Side-chain swaps in an antibody Fv directed at acyl carrier protein

The antibody Fv covered a largely acidic surface of acyl carrier protein from Eubacteriales, made up of a helix and its adjoining loops. Along the helix, exposed leucines and a methionine lay among aspartates and glutamates.

Target sequence: MLEKMKEILAEQLGCDADMITEETSFKDDLGADSLDLLEVIMALEDEYGIEMNTEDLSDLNTVGDVMNYLKESGIEI

Starting Fv: VH: QVQLQQWGAGLLKPSETLSLTCAVYGGSLSDARLSWIRQPPGKGLEWIGEINESGSANYNPSLKSRVTMSVDTSKNQFSLKVSSVTAADTAVYFCARALQIETHKIVWGKGTTVTVSS VL: QSVLTQPPSASGTPGQRVSISCSGSSSNIESYLVWWYQQLPGTAPKLLIYGNRKRPSGVPDRFSGSKSGTSASLAISGLRSEDEADYYCAARDGKLKAWVFGTGTKVTVL

Co-folded model of the target and the binder:
């Protein structure tokens, strides 16, 4: 799971997948804005065939937060 | 919830500077994307630009040389200036506010009609 | 060259399905998420679809969006008289570093 997320993040944000960890902050470490985050979420939906709640994104600050969301949605981490 | 009120001069002569202001009620400028969009009579929407509370702005390249946006955090307002107007700048001008985190939560002003005389 | 193109009009009778295309390019629709706005006469635009296919709270599920390659589509199923409005697609454009709107489609309910 984390490795797939790193690939998606690297592609969507133009960054080095090897530098991404669960503690990585979208805003502070990757310079991502909320439009970038929405694009990442839509890519994850496509990859895992799930529907994520995009109405409240305020709790998704780090890669770990997204991983926890996927875990709560039944995706094996 | 969040409401926007906008105002400014509605009738201009060519070469004048258009100046519009948008006030935000029920929310702050913090963590917001603040935009201006215009619509010429009978035509479609055109994005003018966006600004955040720090004053960092991004403008439509076709308008960039004539456009300035600003923010006044003490008044919870943001503004648009378009210099050297012509008849082509005649339009309804809308302000809009979206949350930086939840950009799909967008609120629009009611629009201000600006007419540039020939 | 970066303008998103829509048909100028579309029409249907109540209960029919109407689809609106939005034709773009690799610098916008292919690379970035598509947004749709509804504009009733004399009003500001209202967000109808975001993230290619997501509906904001309060938007009926008879509105749906999709995207393939450089094109996007908005579908209105079960057409109603209140759907008579102008519809605009929008996306970021990576070449222009700007938002671009589609040319607009006037939907008429017959």
């Amino acid at each position: 799971m984390l490795e797939k997320m790193k690939e998606i993040l690297a592609e969507q944000l133009g960054c080095d997948a090897d530098m991404i960890t669960e503690e990585t902050s979208f805003k502070d470490d990757l310079g991502a804005d909320s439009l970038d985050l929405l694009e990442v979420i839509m890519a994850l939906e496509d990859e895992y065939g799930i529907e994520m709640n995009t109405e409240d994104l305020s709790d998704l600050n780090t890669v770990g937060d997204v991983m926890n969301y996927l875990k709560e949605s039944g995706i094996e981490i | 919830q969040v409401q926007l009120q906008q105002w400014g001069a509605g009738l201009l002569k060519p070469s004048e500077t258009l100046s519009l202001t948008c006030a935000v009620y029920g929310g702050s400028l913090s963590d917001a994307r603040l935009s201006w969009i215009r619509q010429p009579p009978g035509k479609g929407l055109e994005w003018i630009g966006e600004i955040n509370e720090s004053g960092s702005a991004n403008y439509n390249p076709s308008l960039k040389s004539r456009v300035t946006m600003s923010v006044d955090t003490s008044k919870n307002q943001f503004s648009l200036k378009v210099s050297s107007v012509t008849a082509a700048d005649t339009a309804v001008y809308f302000c809009a506010r979206a949350l930086q985190i939840e950009t799909h939560k967008i609120v629009w002003g009611k629009g201000t009609t600006v007419t540039v005389s020939s | 060259q970066s303008v998103l193109t829509q048909p100028p009009s579309a029409s249907g009778t109540p209960g029919q399905r109407v689809s609106i295309s939005c034709s773009g390019s690799s610098s916008n629709i292919e690379s970035y998420l598509v947004w749709w706005y509804q504009q009733l006469p004399g009003t500001a635009p209202k967000l109808l679809i975001y993230g290619n296919r997501k509906r904001p709270s309060g938007v009926p599920d008879r509105f749906s969006g999709s995207k393939s390659g450089t094109s996007a589509s908005l579908a209105i199923s079960g057409l109603r008289s209140e759907d008579e409005a102008d519809y605009y697609c929008a996306a970021r454009d990576g070449k222009l570093k700007a938002w671009v709107f589609g040319t607009g489609t006037k939907v008429t309910v017959l």

Every structure and every effect on binding described here was computed by a predictive model rather than measured. Residues are numbered sequentially along each chain, and those labelled heavy-chain or light-chain belong to the Fv. Each variant was made from and compared with the best design so far, called the parent.

Light-chain S31H, in CDR-L1, scored about level with the parent. The serine only grazed target E39 and the histidine found no lasting partner, suggesting that this position contributed little. The swap was not kept.

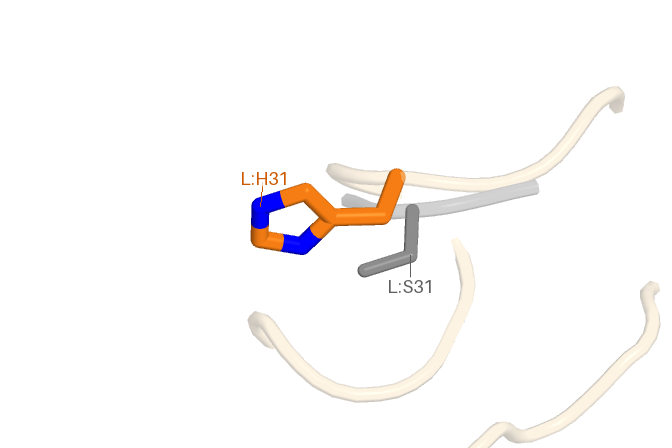
Light-chain S31H, with the old side chain gray and the new one orange; target residues, otherwise blue, are too distant to appear. Each close-up shows one of several predicted models, with close polar atoms joined by dashes; only those that persist from model to model count as bonds in the text.

Light-chain Y32G/Y50F left predicted binding essentially unchanged. CDR-L1 position 32 stayed in marginal contact with target E39. At framework position 50, phenylalanine still rested against target L38 and T54 but lacked the hydroxyl to hydrogen-bond with T54. That bond appeared dispensable in this pairing, and the parent was retained.

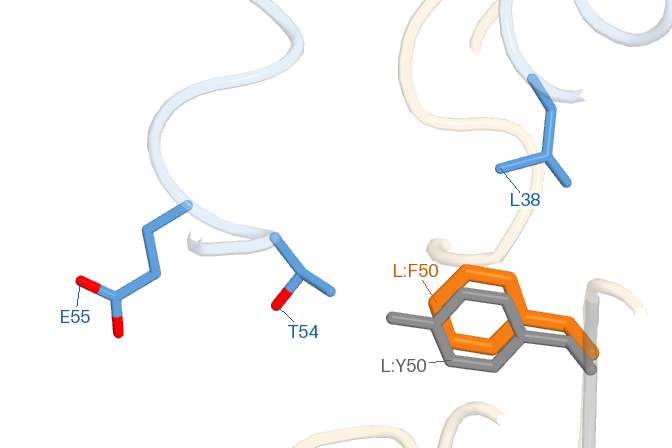
Light-chain Y50F with target L38, T54 and E55.

Light-chain L33F was predicted to impair binding severely. The CDR-L1 leucine had nestled against target L38, E39 and M42, whereas the phenylalanine variant could not be placed reliably. A rigid aromatic ring was probably too bulky so close to the helix, and the leucine stayed.

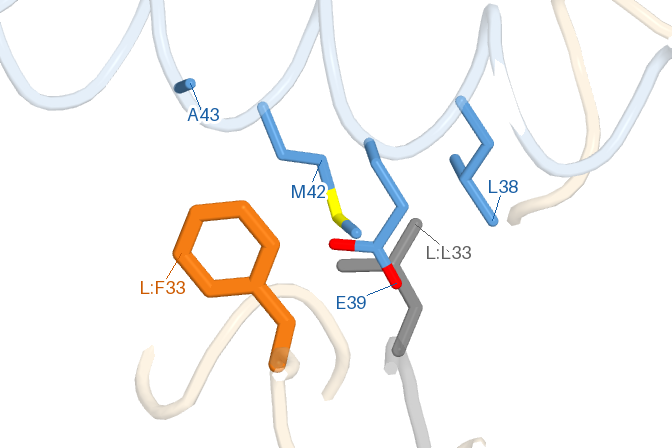
Light-chain L33F with target L38, E39, M42 and A43.

The calculation was largely indifferent to light-chain W99F, in CDR-L3. The smaller ring lost the tryptophan's contact with target L35, while new salt bridges joined heavy-chain D31 to target K27 and light-chain K54 to target E51. Gains may have offset losses, and the swap was set aside.

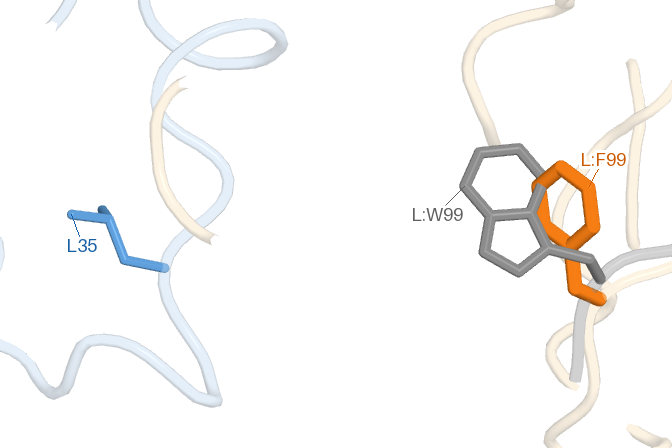
Light-chain W99F with target L35.

Heavy-chain T103E, in CDR-H3, scored far above the parent. Like threonine, glutamate lay against target L35, but it added a hydrogen bond to target S34. Nearby, heavy-chain H104 gained a hydrogen bond to target E55 and lost one to the T54 backbone. Target S34 sat at the start of the helix, where a carboxylate is often well accommodated, which may explain why an acid suited this acidic protein. This variant became the parent.

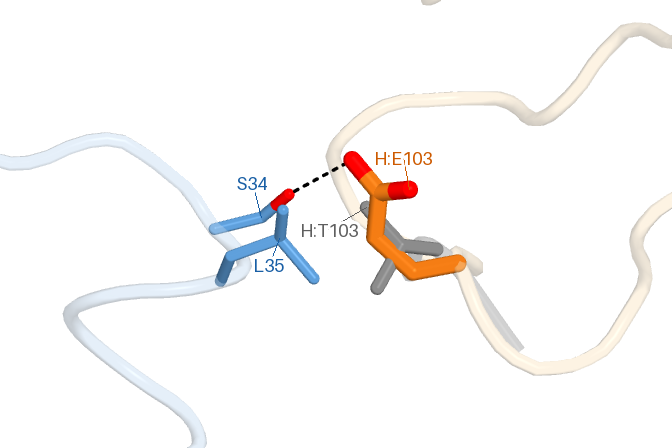
Heavy-chain T103E with target S34 and L35.

Light-chain K54Y, in CDR-L2, was strongly disfavored by the calculation. The lysine had touched target M42, formed a salt bridge with E45 and hydrogen-bonded to the M52 backbone. With tyrosine, no dependable complex emerged, plausibly because a neutral ring could not replace a flexible chain with a charged tip. The lysine was retained.

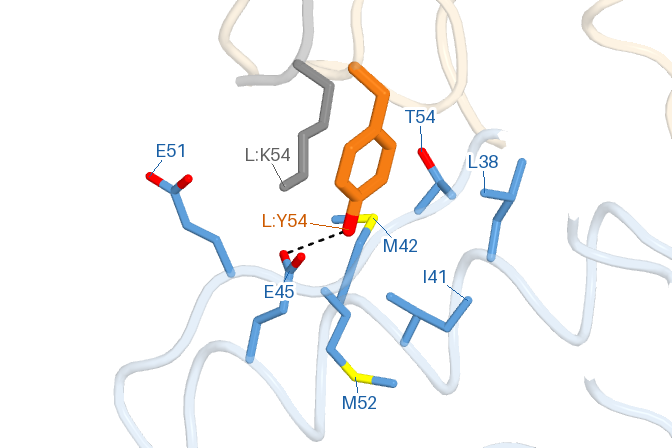
Light-chain K54Y with target residues including M42, E45 and M52.

Light-chain Y32K/L33V was predicted to improve binding. In the parent, the tyrosine now leaned on target E39; lysine preserved that contact and added a salt bridge. Valine still met target E39 and M42, but gave up the leucine's contact with L38 and a backbone hydrogen bond to E39. Elsewhere, light-chain R92 gained a salt bridge to target D33. Better charge pairing was a likely contributor, although neither swap was tested alone. Both were carried forward.

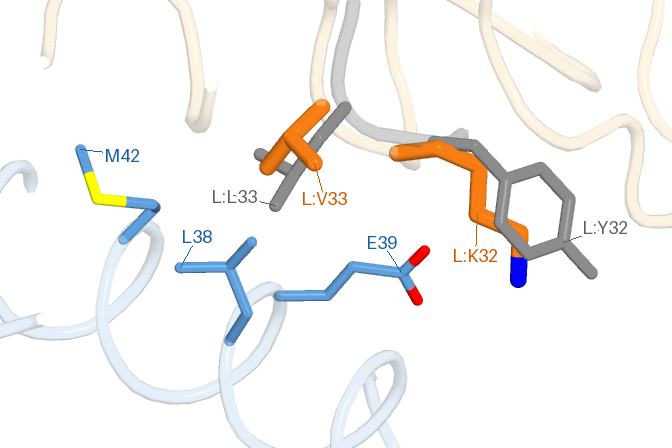
Light-chain Y32K/L33V with target L38, E39 and M42.

Heavy-chain R33H combined with light-chain R92H scored far below the parent. The CDR-H1 arginine had paired with target D33, the CDR-L3 arginine with D33, D36 and E39, and both had flanked target L35. Neither histidine held a stable contact, presumably being too short and too weakly charged for this acidic cluster. The pair was rejected.

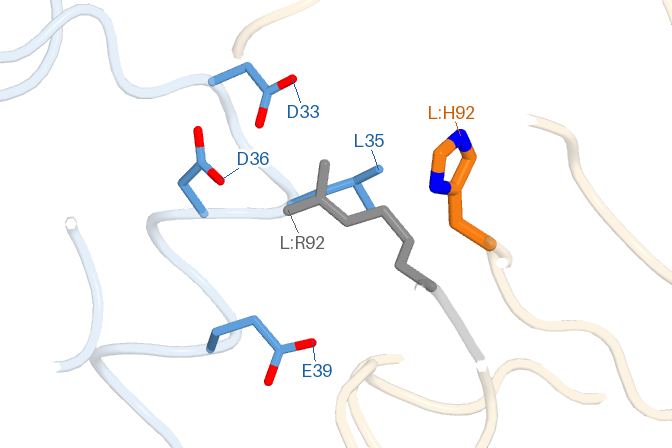
Light-chain R92H with target D33, L35, D36 and E39.

The calculation heavily disfavored heavy-chain R33K together with light-chain R53Q. In the parent, the heavy-chain arginine engaged target D33 and L35, while the CDR-L2 arginine lay across target M42 and bridged to E45 and D46. The variant had no trustworthy binding pose and was dropped. Lysine's shorter reach, glutamine's lack of charge, or both could have been responsible.

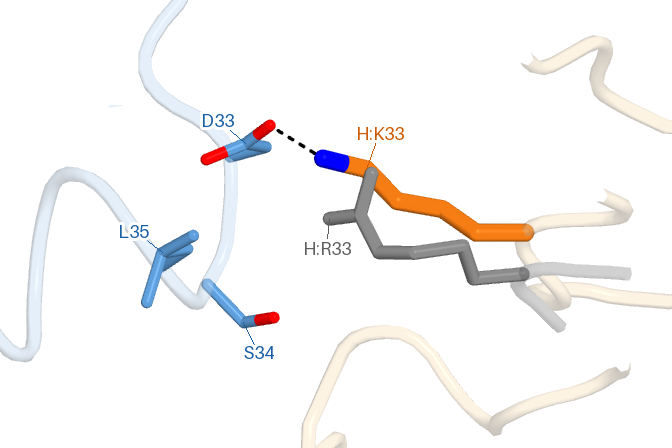
Heavy-chain R33K with target D33, S34 and L35.

Heavy-chain Q100H with light-chain K32R was predicted to impair binding sharply. The CDR-H3 histidine hydrogen-bonded to target S34, which glutamine had only brushed, and the arginine added a salt bridge to target D36 while keeping E39. However, heavy-chain I101 lost its backbone bond to target L57, and heavy-chain E103 no longer pressed against target S34. These mixed changes did not readily explain so large a decline. Neither swap was kept.

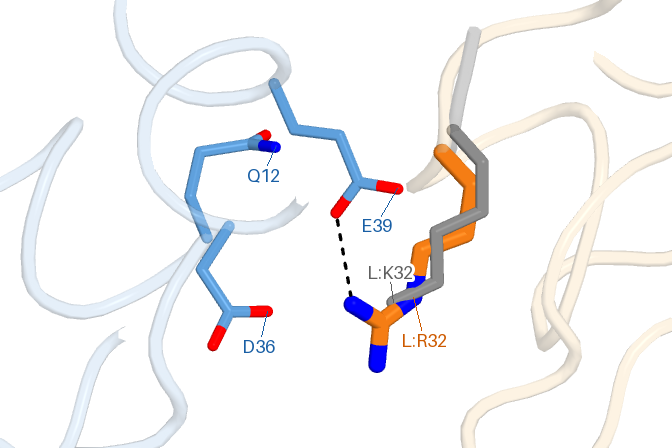
Light-chain K32R with target Q12, D36 and E39.

Heavy-chain I101G/E102S, in CDR-H3, was favored by the calculation. Glycine surrendered the isoleucine's packing against target L57 and S58, but kept the backbone hydrogen bond to L57 and added one to target S34. Serine removed a negative charge from beside target D56. Heavy-chain K105 also gained a salt bridge to target E55, and heavy-chain R33 a hydrogen bond to target S34. Reduced repulsion and a more pliable loop may both have helped, and the variant became the parent.

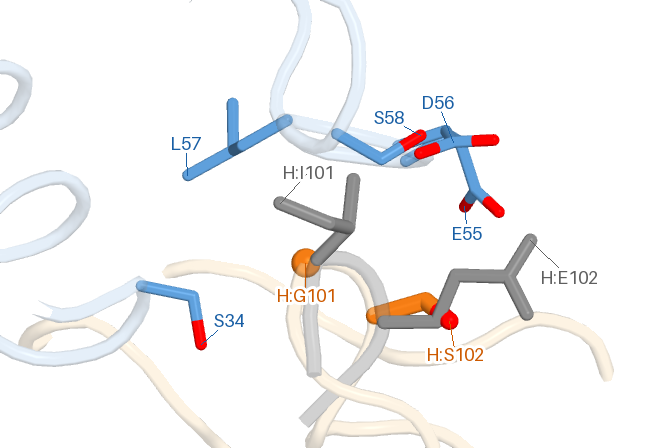
Heavy-chain I101G/E102S with target S34, E55, D56, L57 and S58.

With light-chain G51D, in CDR-L2, the design scored far below the parent. Glycine had made only glancing contact with target L38 and M42. Aspartate pressed against L38, and CDR-H3 lost contacts with target E55 and L57. A side chain here probably crowded the interface, with a charge beside leucine adding to the cost. The parent stood.

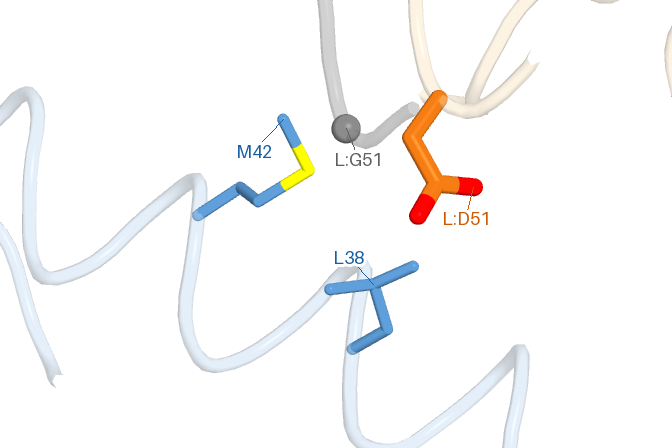
Light-chain G51D with target L38 and M42.

Light-chain G51F/N52W was predicted to impair binding greatly. Where the original residues had scarcely reached the target, phenylalanine met L38 and tryptophan met M42. Yet the Fv shifted, and heavy-chain R33, G101 and H104 lost contacts with target S34, L57 and E55, respectively. Even hydrophobic bulk seemed to fit poorly here, and both swaps were discarded.

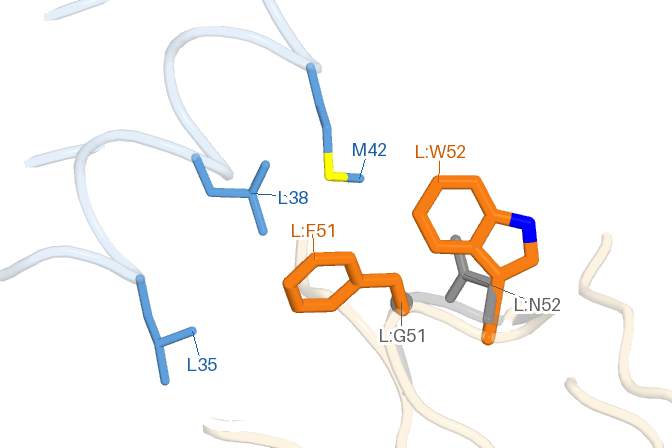
Light-chain G51F/N52W with target L35, L38 and M42, the parent overlaid on the variant's pose.

Heavy-chain E103R was strongly disfavored by the calculation. The Fv repositioned, and arginine contacted target M42, E45, M52 and T54 instead of the glutamate's partners, S34 and L35. Heavy-chain R33 also lost its salt bridge to target D33. Local fit at the start of the helix apparently mattered more than the target's overall negative charge, and the glutamate stayed.

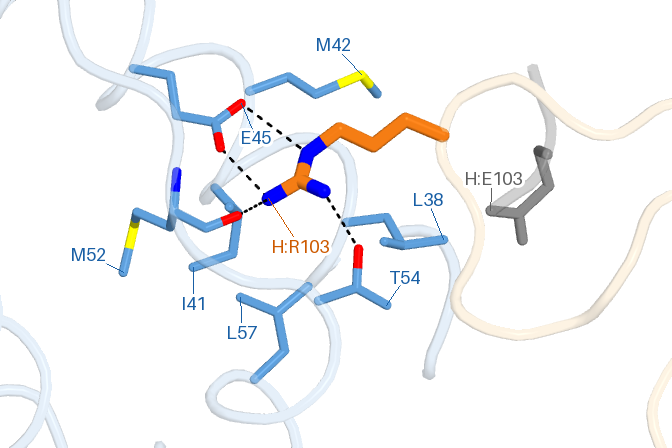
Heavy-chain E103R with target residues including M42, E45, M52 and T54, the parent overlaid on the variant's pose.

Heavy-chain R33F paired with light-chain R92S scored far below the parent. Phenylalanine merely skimmed target S34, and serine hardly reached E39. The arginines' salt bridges to target D33, D36 and E39 disappeared along with their packing around L35, which probably accounted for the decline. The pair was not adopted.

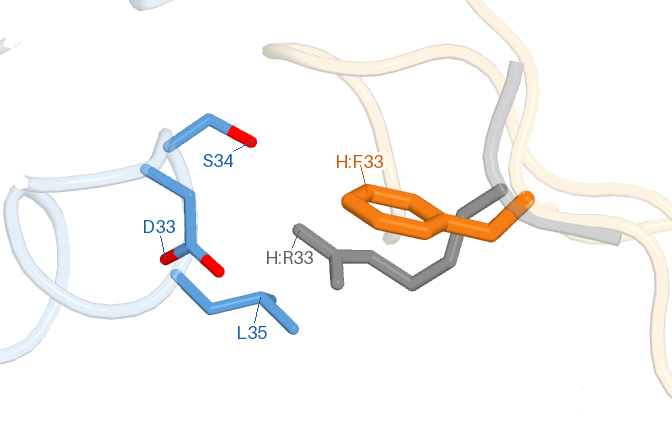
Heavy-chain R33F with target D33, S34 and L35.

The best design overall carried heavy-chain I101G/E102S/T103E and light-chain Y32K/L33V. It scored far above the starting Fv, and its interface was predicted with confidence.

Final Fv: VH: QVQLQQWGAGLLKPSETLSLTCAVYGGSLSDARLSWIRQPPGKGLEWIGEINESGSANYNPSLKSRVTMSVDTSKNQFSLKVSSVTAADTAVYFCARALQGSEHKIVWGKGTTVTVSS VL: QSVLTQPPSASGTPGQRVSISCSGSSSNIESKVVWWYQQLPGTAPKLLIYGNRKRPSGVPDRFSGSKSGTSASLAISGLRSEDEADYYCAARDGKLKAWVFGTGTKVTVL

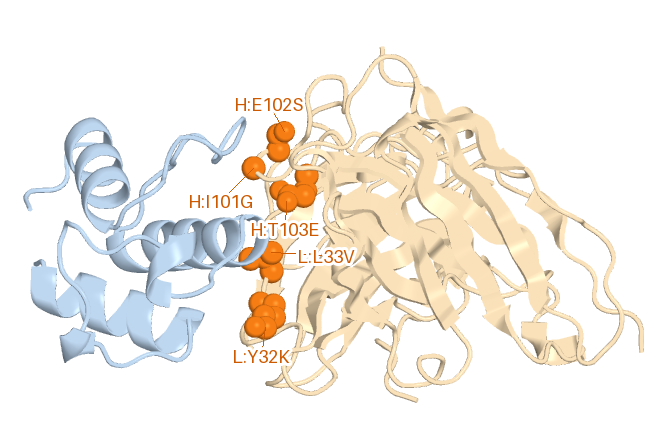
The final complex, with the target pale blue, the Fv pale orange and side chains that differ from the start as orange spheres.

Taken together, the predictions favored long, positively charged side chains along the target helix: heavy-chain R33 and light-chain R92 and K32 at target D33, D36 and E39, and light-chain R53 and K54 toward target E45 and D46. Of these, only light-chain K54 was changed alone. Light-chain V33, W35, Y50 and W99 covered the hydrophobic strip of target L35, L38 and M42, with an aliphatic residue preferred at position 33 and phenylalanine tolerated at 50 and 99. In CDR-H3, the calculation favored glutamate at heavy-chain 103 beside target S34, and a small, uncharged pair at 101 and 102 near the target's E55 to S58 loop. It disfavored replacing the basic residues, even in paired swaps that included a lysine–arginine exchange, as well as an aromatic ring at light-chain 33, added bulk around light-chain G51 and arginine at heavy-chain 103.